# A minibinder against a bacterial four-helix bundle

A phenylalanine stood on one helical face of the target, a bacterial four-helix bundle protein, a turn away from a glycine. Tyrosines and charged side chains lay around it, and the site continued onto a loop and a short strand.

Target sequence: MEMRLEELEVYQEAMRIGEVVWGIVAKWDFFAKDTVGKQWVRAADSMAANLSEGFGRFHHKENKQYGYYSRGSLFEAKTWLNKAHHRSLIEKEAFQELSSALDTLGRRLNAYIKSIGPTTVRVKESGPEWDTNDATKAQMTNDQ

Starting minibinder, 92 residues: SDEEDDENIRALIALLNQIADADGLDARAIRRIFERISRLDLSPDIRRYAREIAGALSRDIVDPPRVLDLFYAILEISNDDELAMMANVVRS

This is the structural model for those sequences.
């Protein structure tokens, strides 16, 4: 039975965090919305959006690639969370809860990315597939 | 400023994404970036991770997931000033 995107736990959590961030930012004044808020919402929503994009890809390499894009968005979302905290735009309890949720999401995202098939790639002289072809596995020195 | 910080973060994420797109990976160019980062006045852990990345990018067989994990570790421990210093290297 094939798993649907909506059943993927890492996607569900990324979506939930995006909604929490939206709810917080929606209550801010215009200046905070137009500066920190805009960046934070974009980064937070991108975590799930990238997972969705990767999930639809036929090739494991592309899926894993979008997993890494989601991880970059997670870093950005943590950065803006920290800035919101330092600027007193978020309650202490909400900051602690979101920090913990983003850390947990990061661990789950790393595990998800690893669960997508291996993609070790030889990059010398551009031609990665010919370097790792099963017919020439014992010929790594020949590919150099 | 927030605009400068955003630009710095985006420059570093763009490099992260270049590494994630292994088909277009320019290992030599990216290795040089991390060699330069390793010589900046950054925390010892950041400099060590940058040297490990540069070393990994010097091999005939590159492991992009490992490089990405190391780069993520750098980003996770960097303060705003350190992110800015690295972003300047990436842009140059």
């Amino acid at each position: 039975m094939e798993m649907r995107l909506e059943e993927l736990e890492v996607y569900q959590e990324a979506m939930r965090i995006g909604e929490v961030v939206w709810g917080i930012v929606a209550k801010w004044d215009f200046f905070a919305k137009d500066t920190v808020g805009k960046q934070w919402v974009r980064a937070a929503d991108s975590m799930a959006a990238n997972l969705s994009e990767g999930f639809g890809r036929f090739h494991h390499k592309e899926n894993k690639q979008y997993g890494y894009y989601s991880r970059g968005s997670l870093f950005e979302a943590k950065t803006w969370l920290n800035k919101a905290h330092h600027r007193s735009l978020i309650e202490k309890e909400a900051f602690q809860e979101l920090s913990s949720a983003l850390d947990t999401l990061g661990r789950r995202l790393n595990a998800y990315i690893k669960s997508i098939g291996p993609t070790t790639v030889r990059v010398k002289e551009s031609g990665p597939e010919w370097d790792t072809n099963d017919a020439t596995k014992a010929q790594m020195t020949n590919d150099q | 400023s927030d605009e400068e910080d955003d630009e710095n973060i985006r420059a570093l994420i763009a490099l992260l994404n270049q590494i994630a797109d292994a088909d277009g990976l320019d290992a030599r160019a990216i290795r040089r970036i991390f060699e330069r980062i390793s010589r900046l006045d950054l925390s010892p852990d950041i400099r060590r991770y940058a040297r490990e990345i540069a070393g990994a990018l010097s091999r005939d067989i590159v492991d992009p997931p490992r490089v990405l994990d190391l780069f993520y570790a750098i980003l996770e421990i960097s303060n705003d000033d350190e992110l800015a210093m690295m972003a300047n290297v990436v842009r140059s």

All structures and changes in binding described here were computed, and none was checked by measurement. Each variant was built on the best design so far, called the reference, and compared with it. Target residues are marked as such; all others belong to the binder.

## Helix 4 and its flanks

Here L75→Y lowered predicted binding. In the starting design, L75 on binder helix 4 rested against target F75. The tyrosine variant could not be placed reliably on the target, which suggested that the larger, more polar ring did not fit where leucine had. Leucine stayed.

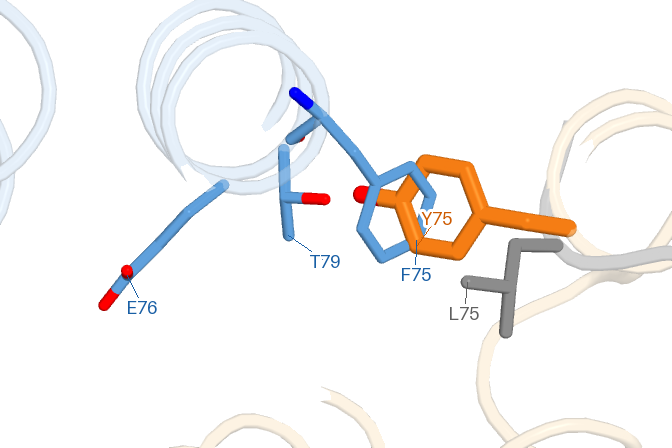
L75→Y laid onto the earlier pose, with the old side chain gray, the new one orange, and target F75, E76 and T79 blue. Here and below, any dashes link polar atoms that lie close in one sampled model; the description keeps to bonds found in a majority of the models.

P65→D: a far better binder in the prediction. The proline, near the start of helix 4, had only grazed target Y68 and T119. Aspartate formed a salt bridge with target K64 and hydrogen bonds to target Y68 and T119, including the threonine's backbone. The binder shifted, and Y72 lost its hold on target G72, but placing a carboxylate among these donors apparently outweighed that. This variant became the reference.

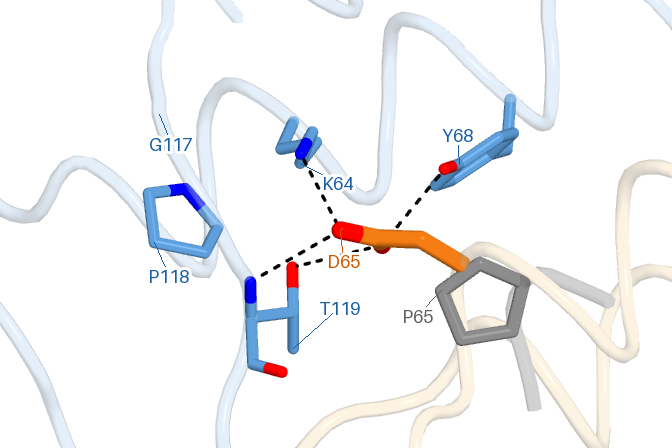
P65→D with target K64, Y68 and T119.

The verdict on I9→Q/D60→S was greatly reduced predicted binding. On helix 1, I9 had lain against target F75 and T79. Glutamine kept those neighbours, reached target E76 and hydrogen-bonded to the threonine, while S60, in a loop, gained a backbone hydrogen bond with target V123. However, the pose moved, parting D6 from target W80 and R10 from target Q39. Burying an amide beside phenylalanine may have been costly, though the mutations were not separated. Neither was kept.

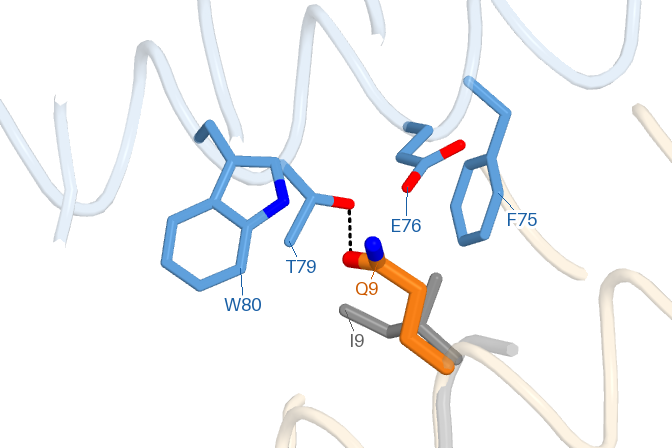
I9→Q with target F75, E76, T79 and W80.

For the R28→Y/D65→F variant, computed affinity fell far below that of the reference. Position 28, on helix 2, made no lasting contact in either form. F65 spread over target K61, K64, Q65 and Y68, but gave up the salt bridge and side-chain hydrogen bonds of aspartate. That exchange was the likelier cause, since a ring cannot replace a carboxylate's polar bonds. The pair was dropped.

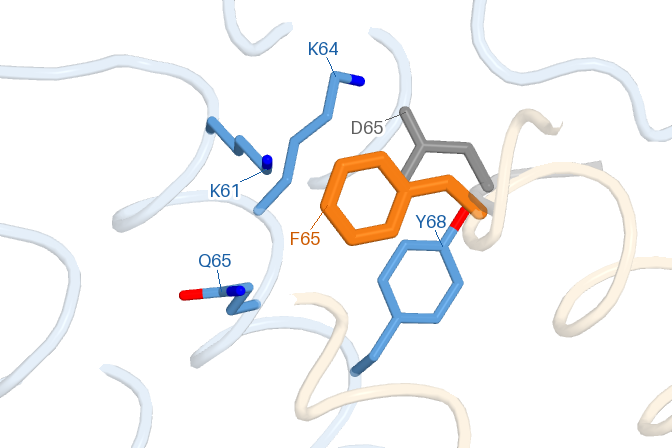
D65→F, with the old binder laid onto the new pose, beside target K61, K64, Q65 and Y68.

With Y72→V engineered into the binder, the target was expected to find it a much looser partner. This helix 4 tyrosine had lain against target R71 and F75 and hydrogen-bonded to the arginine's backbone. Valine touched only the arginine, and as the pose changed, D65 lost hydrogen bonds to target Y68 and T119. Valine was probably too short to span this patch, and Y72 was retained.

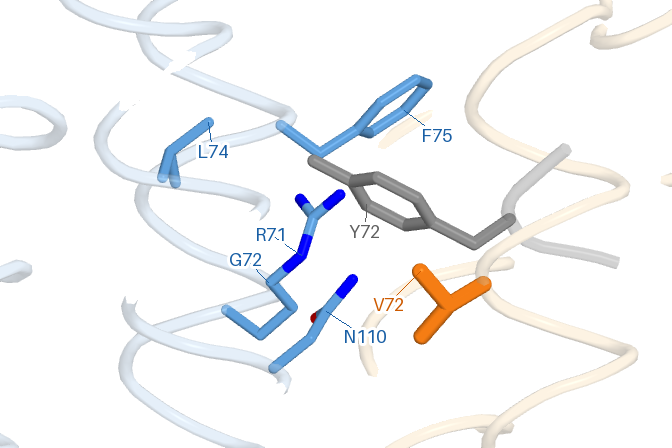
Y72→V with target R71, G72, L74 and F75.

Here A20→F/L25→E/L75→Y sharply lowered modelled binding. A20 on helix 1 had sat against target Y68, loop residue L25 had brushed target V121 and R122, and L75 had met target F75. No dependable complex emerged, and the variant was discarded. L75→Y had already been unfavorable alone, so the result said little about its companions.

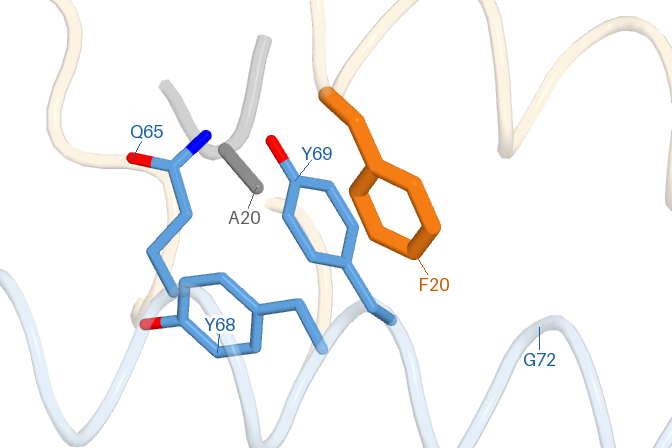
A20→F with target Q65, Y68, Y69 and G72.

L75→K: a far worse binder by computation. Leucine's contact with target F75 again gave way to an uncertain placement, and the reference stood. Taken with the tyrosine result, this suggested that the position needed a moderately sized hydrocarbon side chain, without a polar or charged tip.

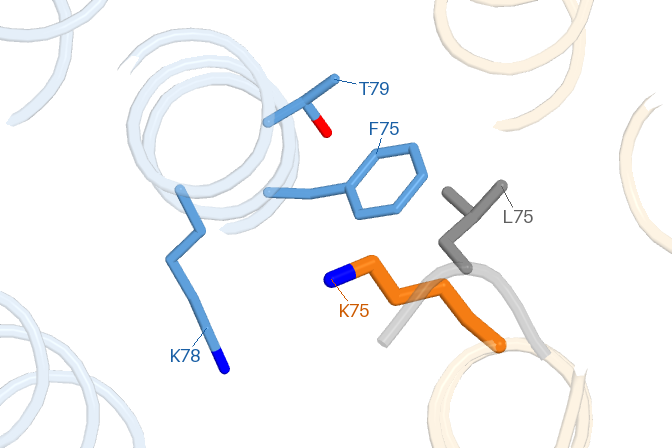
L75→K with target F75, K78 and T79.

The verdict on D23→I/L68→I/D69→F was much weaker predicted binding. Loop residue D23 had no stable partner, but on helix 4, L68 had leaned on target Y68 and D69 had formed a salt bridge with target R71. Removing that charge pair was a plausible cause, although with simultaneous mutations and no trustworthy pose, it could not be singled out. None was carried forward.

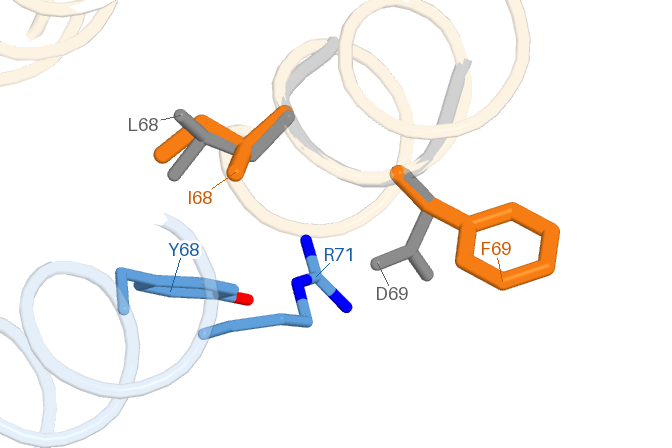
D69→F and L68→I laid onto the earlier pose, with target Y68 and R71.

## Helix 1 and the surrounding surface

For the L16→Y variant, predicted affinity rose above that of the reference. On helix 1, leucine had scarcely reached target G72. Tyrosine settled against target Y68 and G72, with hydrogen bonds to target R71 and the backbone of target Y68. Glycine leaves a hollow on a helix surface, and the ring probably filled it while offering a hydroxyl to polar neighbours. The pose adjusted, and this variant became the reference.

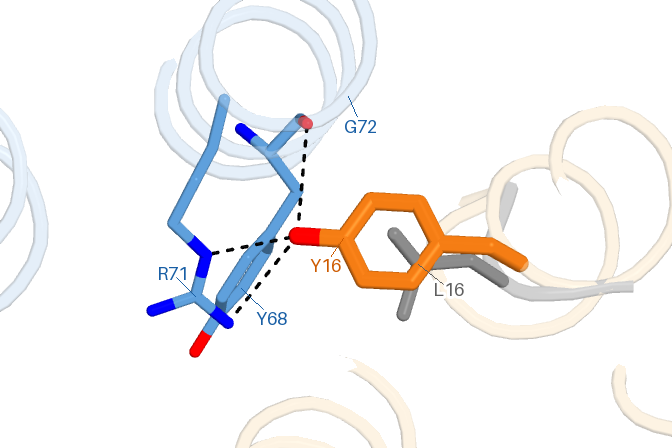
L16→Y with target Y68, R71 and G72.

With I37→F/D60→P, the target was predicted to find the binder an essentially unchanged partner. Position 37 on helix 2 made no sustained contact before or after. D60 had skimmed target R122 and V123, and proline skimmed only the arginine. Little was at stake in either place, and the pair was not adopted.

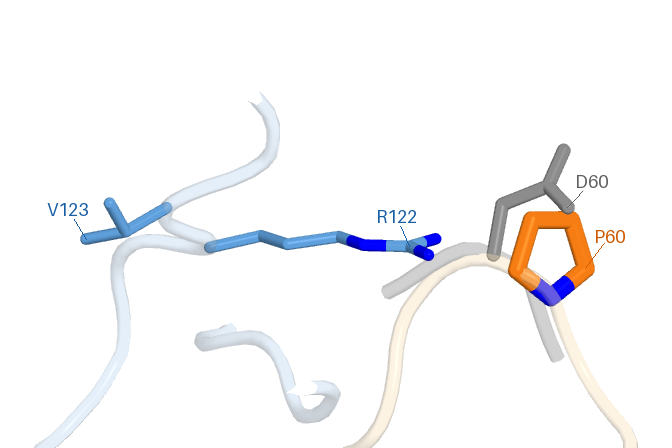
D60→P with target R122 and V123.

Here R10→L/R28→E lowered computed binding. R10 on helix 1 had hydrogen-bonded to target Q39 while lying near the like charge of target R42. Leucine removed both the repulsion and the bond, and only grazed target E76. E28 lost the arginine's faint contact with target E125, and the binder shifted. Either mutation could have contributed, and both arginines stayed.

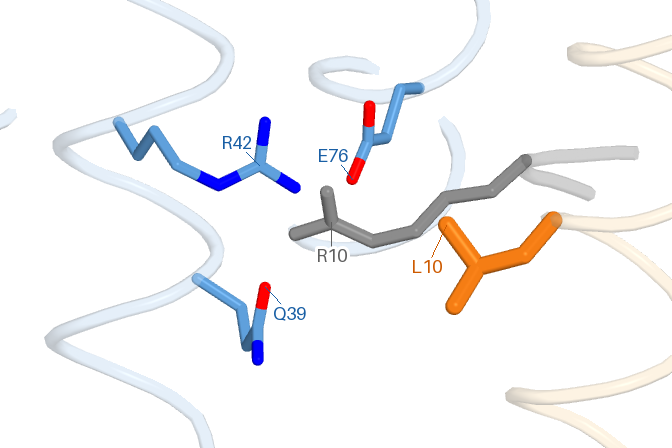
R10→L with target Q39, R42 and E76.

Y72→R: a far worse binder in the model. Back on helix 4, the tyrosine had still bridged target R71 and F75, whereas the arginine variant found no convincing placement. A positive charge beside target R71 was presumably unwelcome, but valine and arginine shared the loss of the aromatic ring and its hydroxyl. Y72 remained.

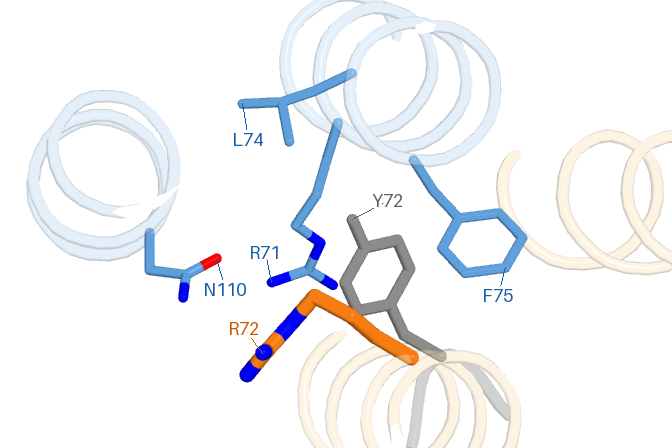
Y72→R with target R71, L74, F75 and N110.

## The strand edge and the helix ends

The verdict on I61→V/P64→V was improved predicted binding. In the binder's short strand, position 61 exchanged contact with target V121 for target T120. P64, at the head of helix 4, had simply rested on target T119; valine also reached target V121 and made a backbone-to-backbone hydrogen bond with target T119. Proline lacks an amide hydrogen, so restoring one may have extended the strand pairing, though neither mutation was tested alone. Both entered the reference.

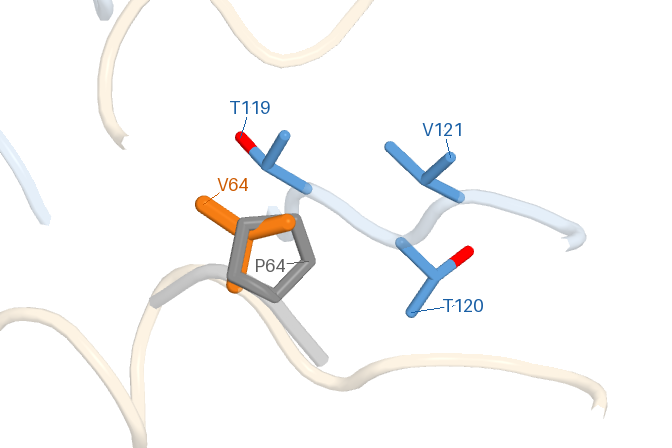
P64→V with target T119, T120 and V121.

For the D60→P variant, modelled affinity stayed about level with the reference. By now D60 made a backbone hydrogen bond with target V123, and proline preserved it, presumably through the carbonyl that both residues carry. V61 slipped off target T120 at no evident cost. The reference was left as it was.

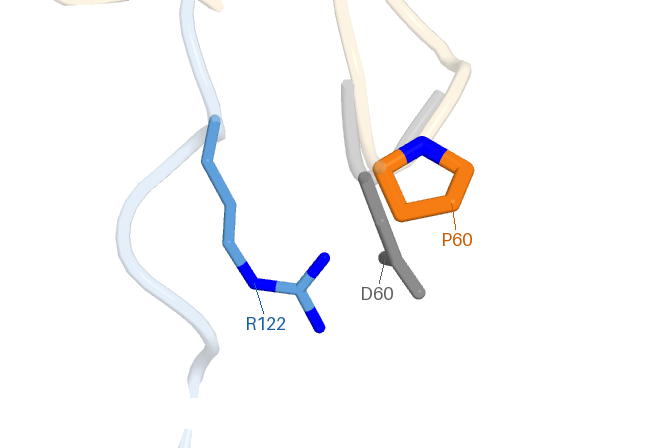
D60→P beside target R122.

With I13→L built in, the target was expected to find the binder much the same partner. Both isomers, on helix 1, lay against target G72 and E76, and nearby contacts rearranged without a net benefit. The position seemed indifferent to where the side chain branched. Isoleucine was kept.

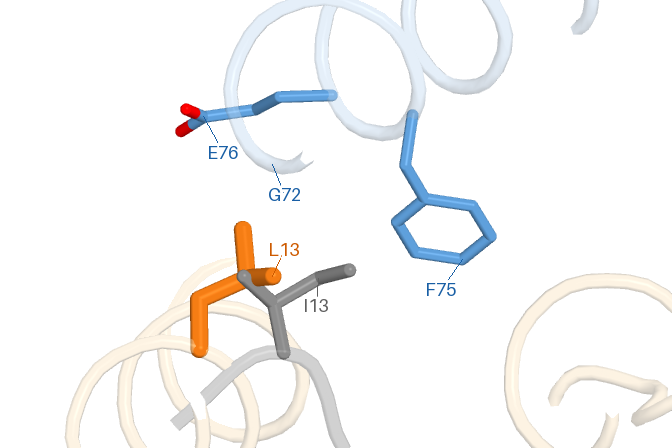
I13→L with target G72, F75 and E76.

Here D5→L/D6→G/D60→P raised predicted binding. Near the start of helix 1, L5 traded a salt bridge with target K83 for packing against target W80 and K83. G6 largely gave up the aspartate's contact with that tryptophan, R10 gained a salt bridge with target E76, and P60 maintained the backbone bond to target V123. Because D60→P alone had been neutral, the gain probably came from position 5, position 6 or both, perhaps by putting hydrocarbon rather than carboxylates beside the indole. All three mutations were carried forward.

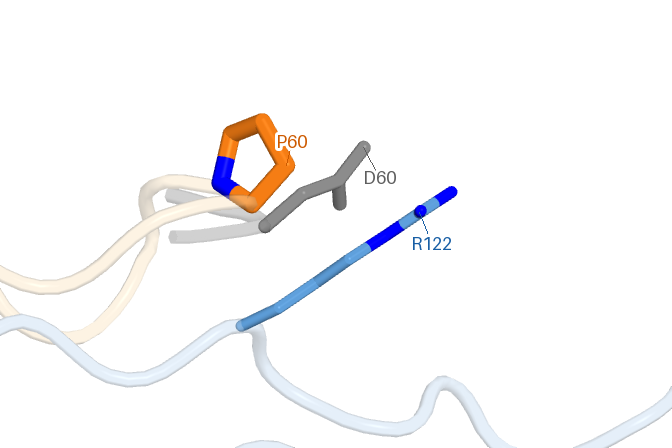
D60→P shown with target R122.

D65→Q: a worse binder, as computed. Aspartate had held a salt bridge with target K64 and hydrogen bonds to target Y68 and the backbone of target T119. Glutamine merely lay against target Y68 and K114, and D69 lost its salt bridge to that lysine. As with proline and phenylalanine, the missing carboxylate was the likely explanation, and D65 stayed.

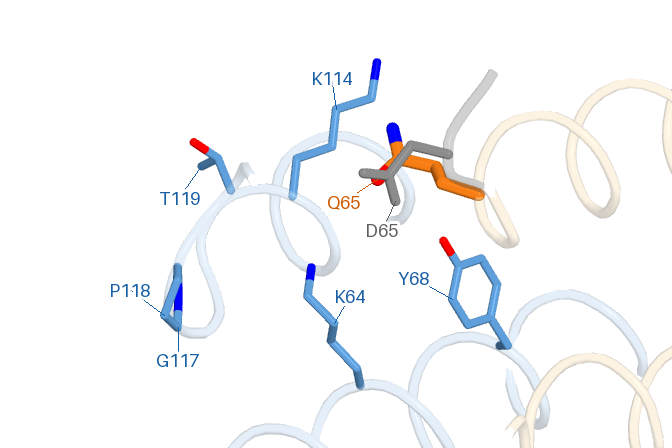
D65→Q with target K64, Y68, K114 and T119.

## The whole interface

The best design carried D5→L/D6→G/L16→Y/D60→P/I61→V/P64→V/P65→D and was predicted to bind far better than the start.

Final sequence: SDEELGENIRALIALYNQIADADGLDARAIRRIFERISRLDLSPDIRRYAREIAGALSRPVVDVDRVLDLFYAILEISNDDELAMMANVVRS

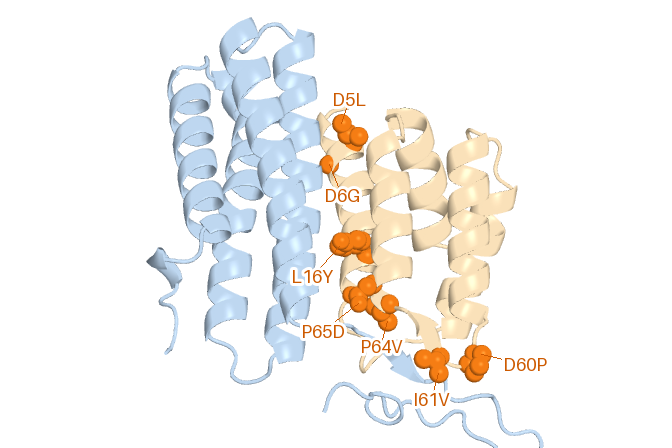
The final complex, with the target pale blue, the binder pale orange, and side chains that differ from the start as orange spheres.

The predictions favored an interface anchored on helix 4: aspartate at 65 facing target K64, Y68 and T119, tyrosine at 72 across target R71 and F75, and leucine at 75 against that same phenylalanine. On helix 1, they favored tyrosine at 16, reaching target Y68 and R71.

Less certainly, because the mutations came in groups, they favored hydrophobic side chains at 5 and 9, glycine at 6, arginine at 10, aspartate at 69, and a residue at 64 whose backbone could pair with target T119. Leucine at 13 and proline at 60 were tolerated. The changes to avoid were removing the charge at 65, shortening or positively charging the side chain at 72, and placing a bulky polar or charged residue at 75.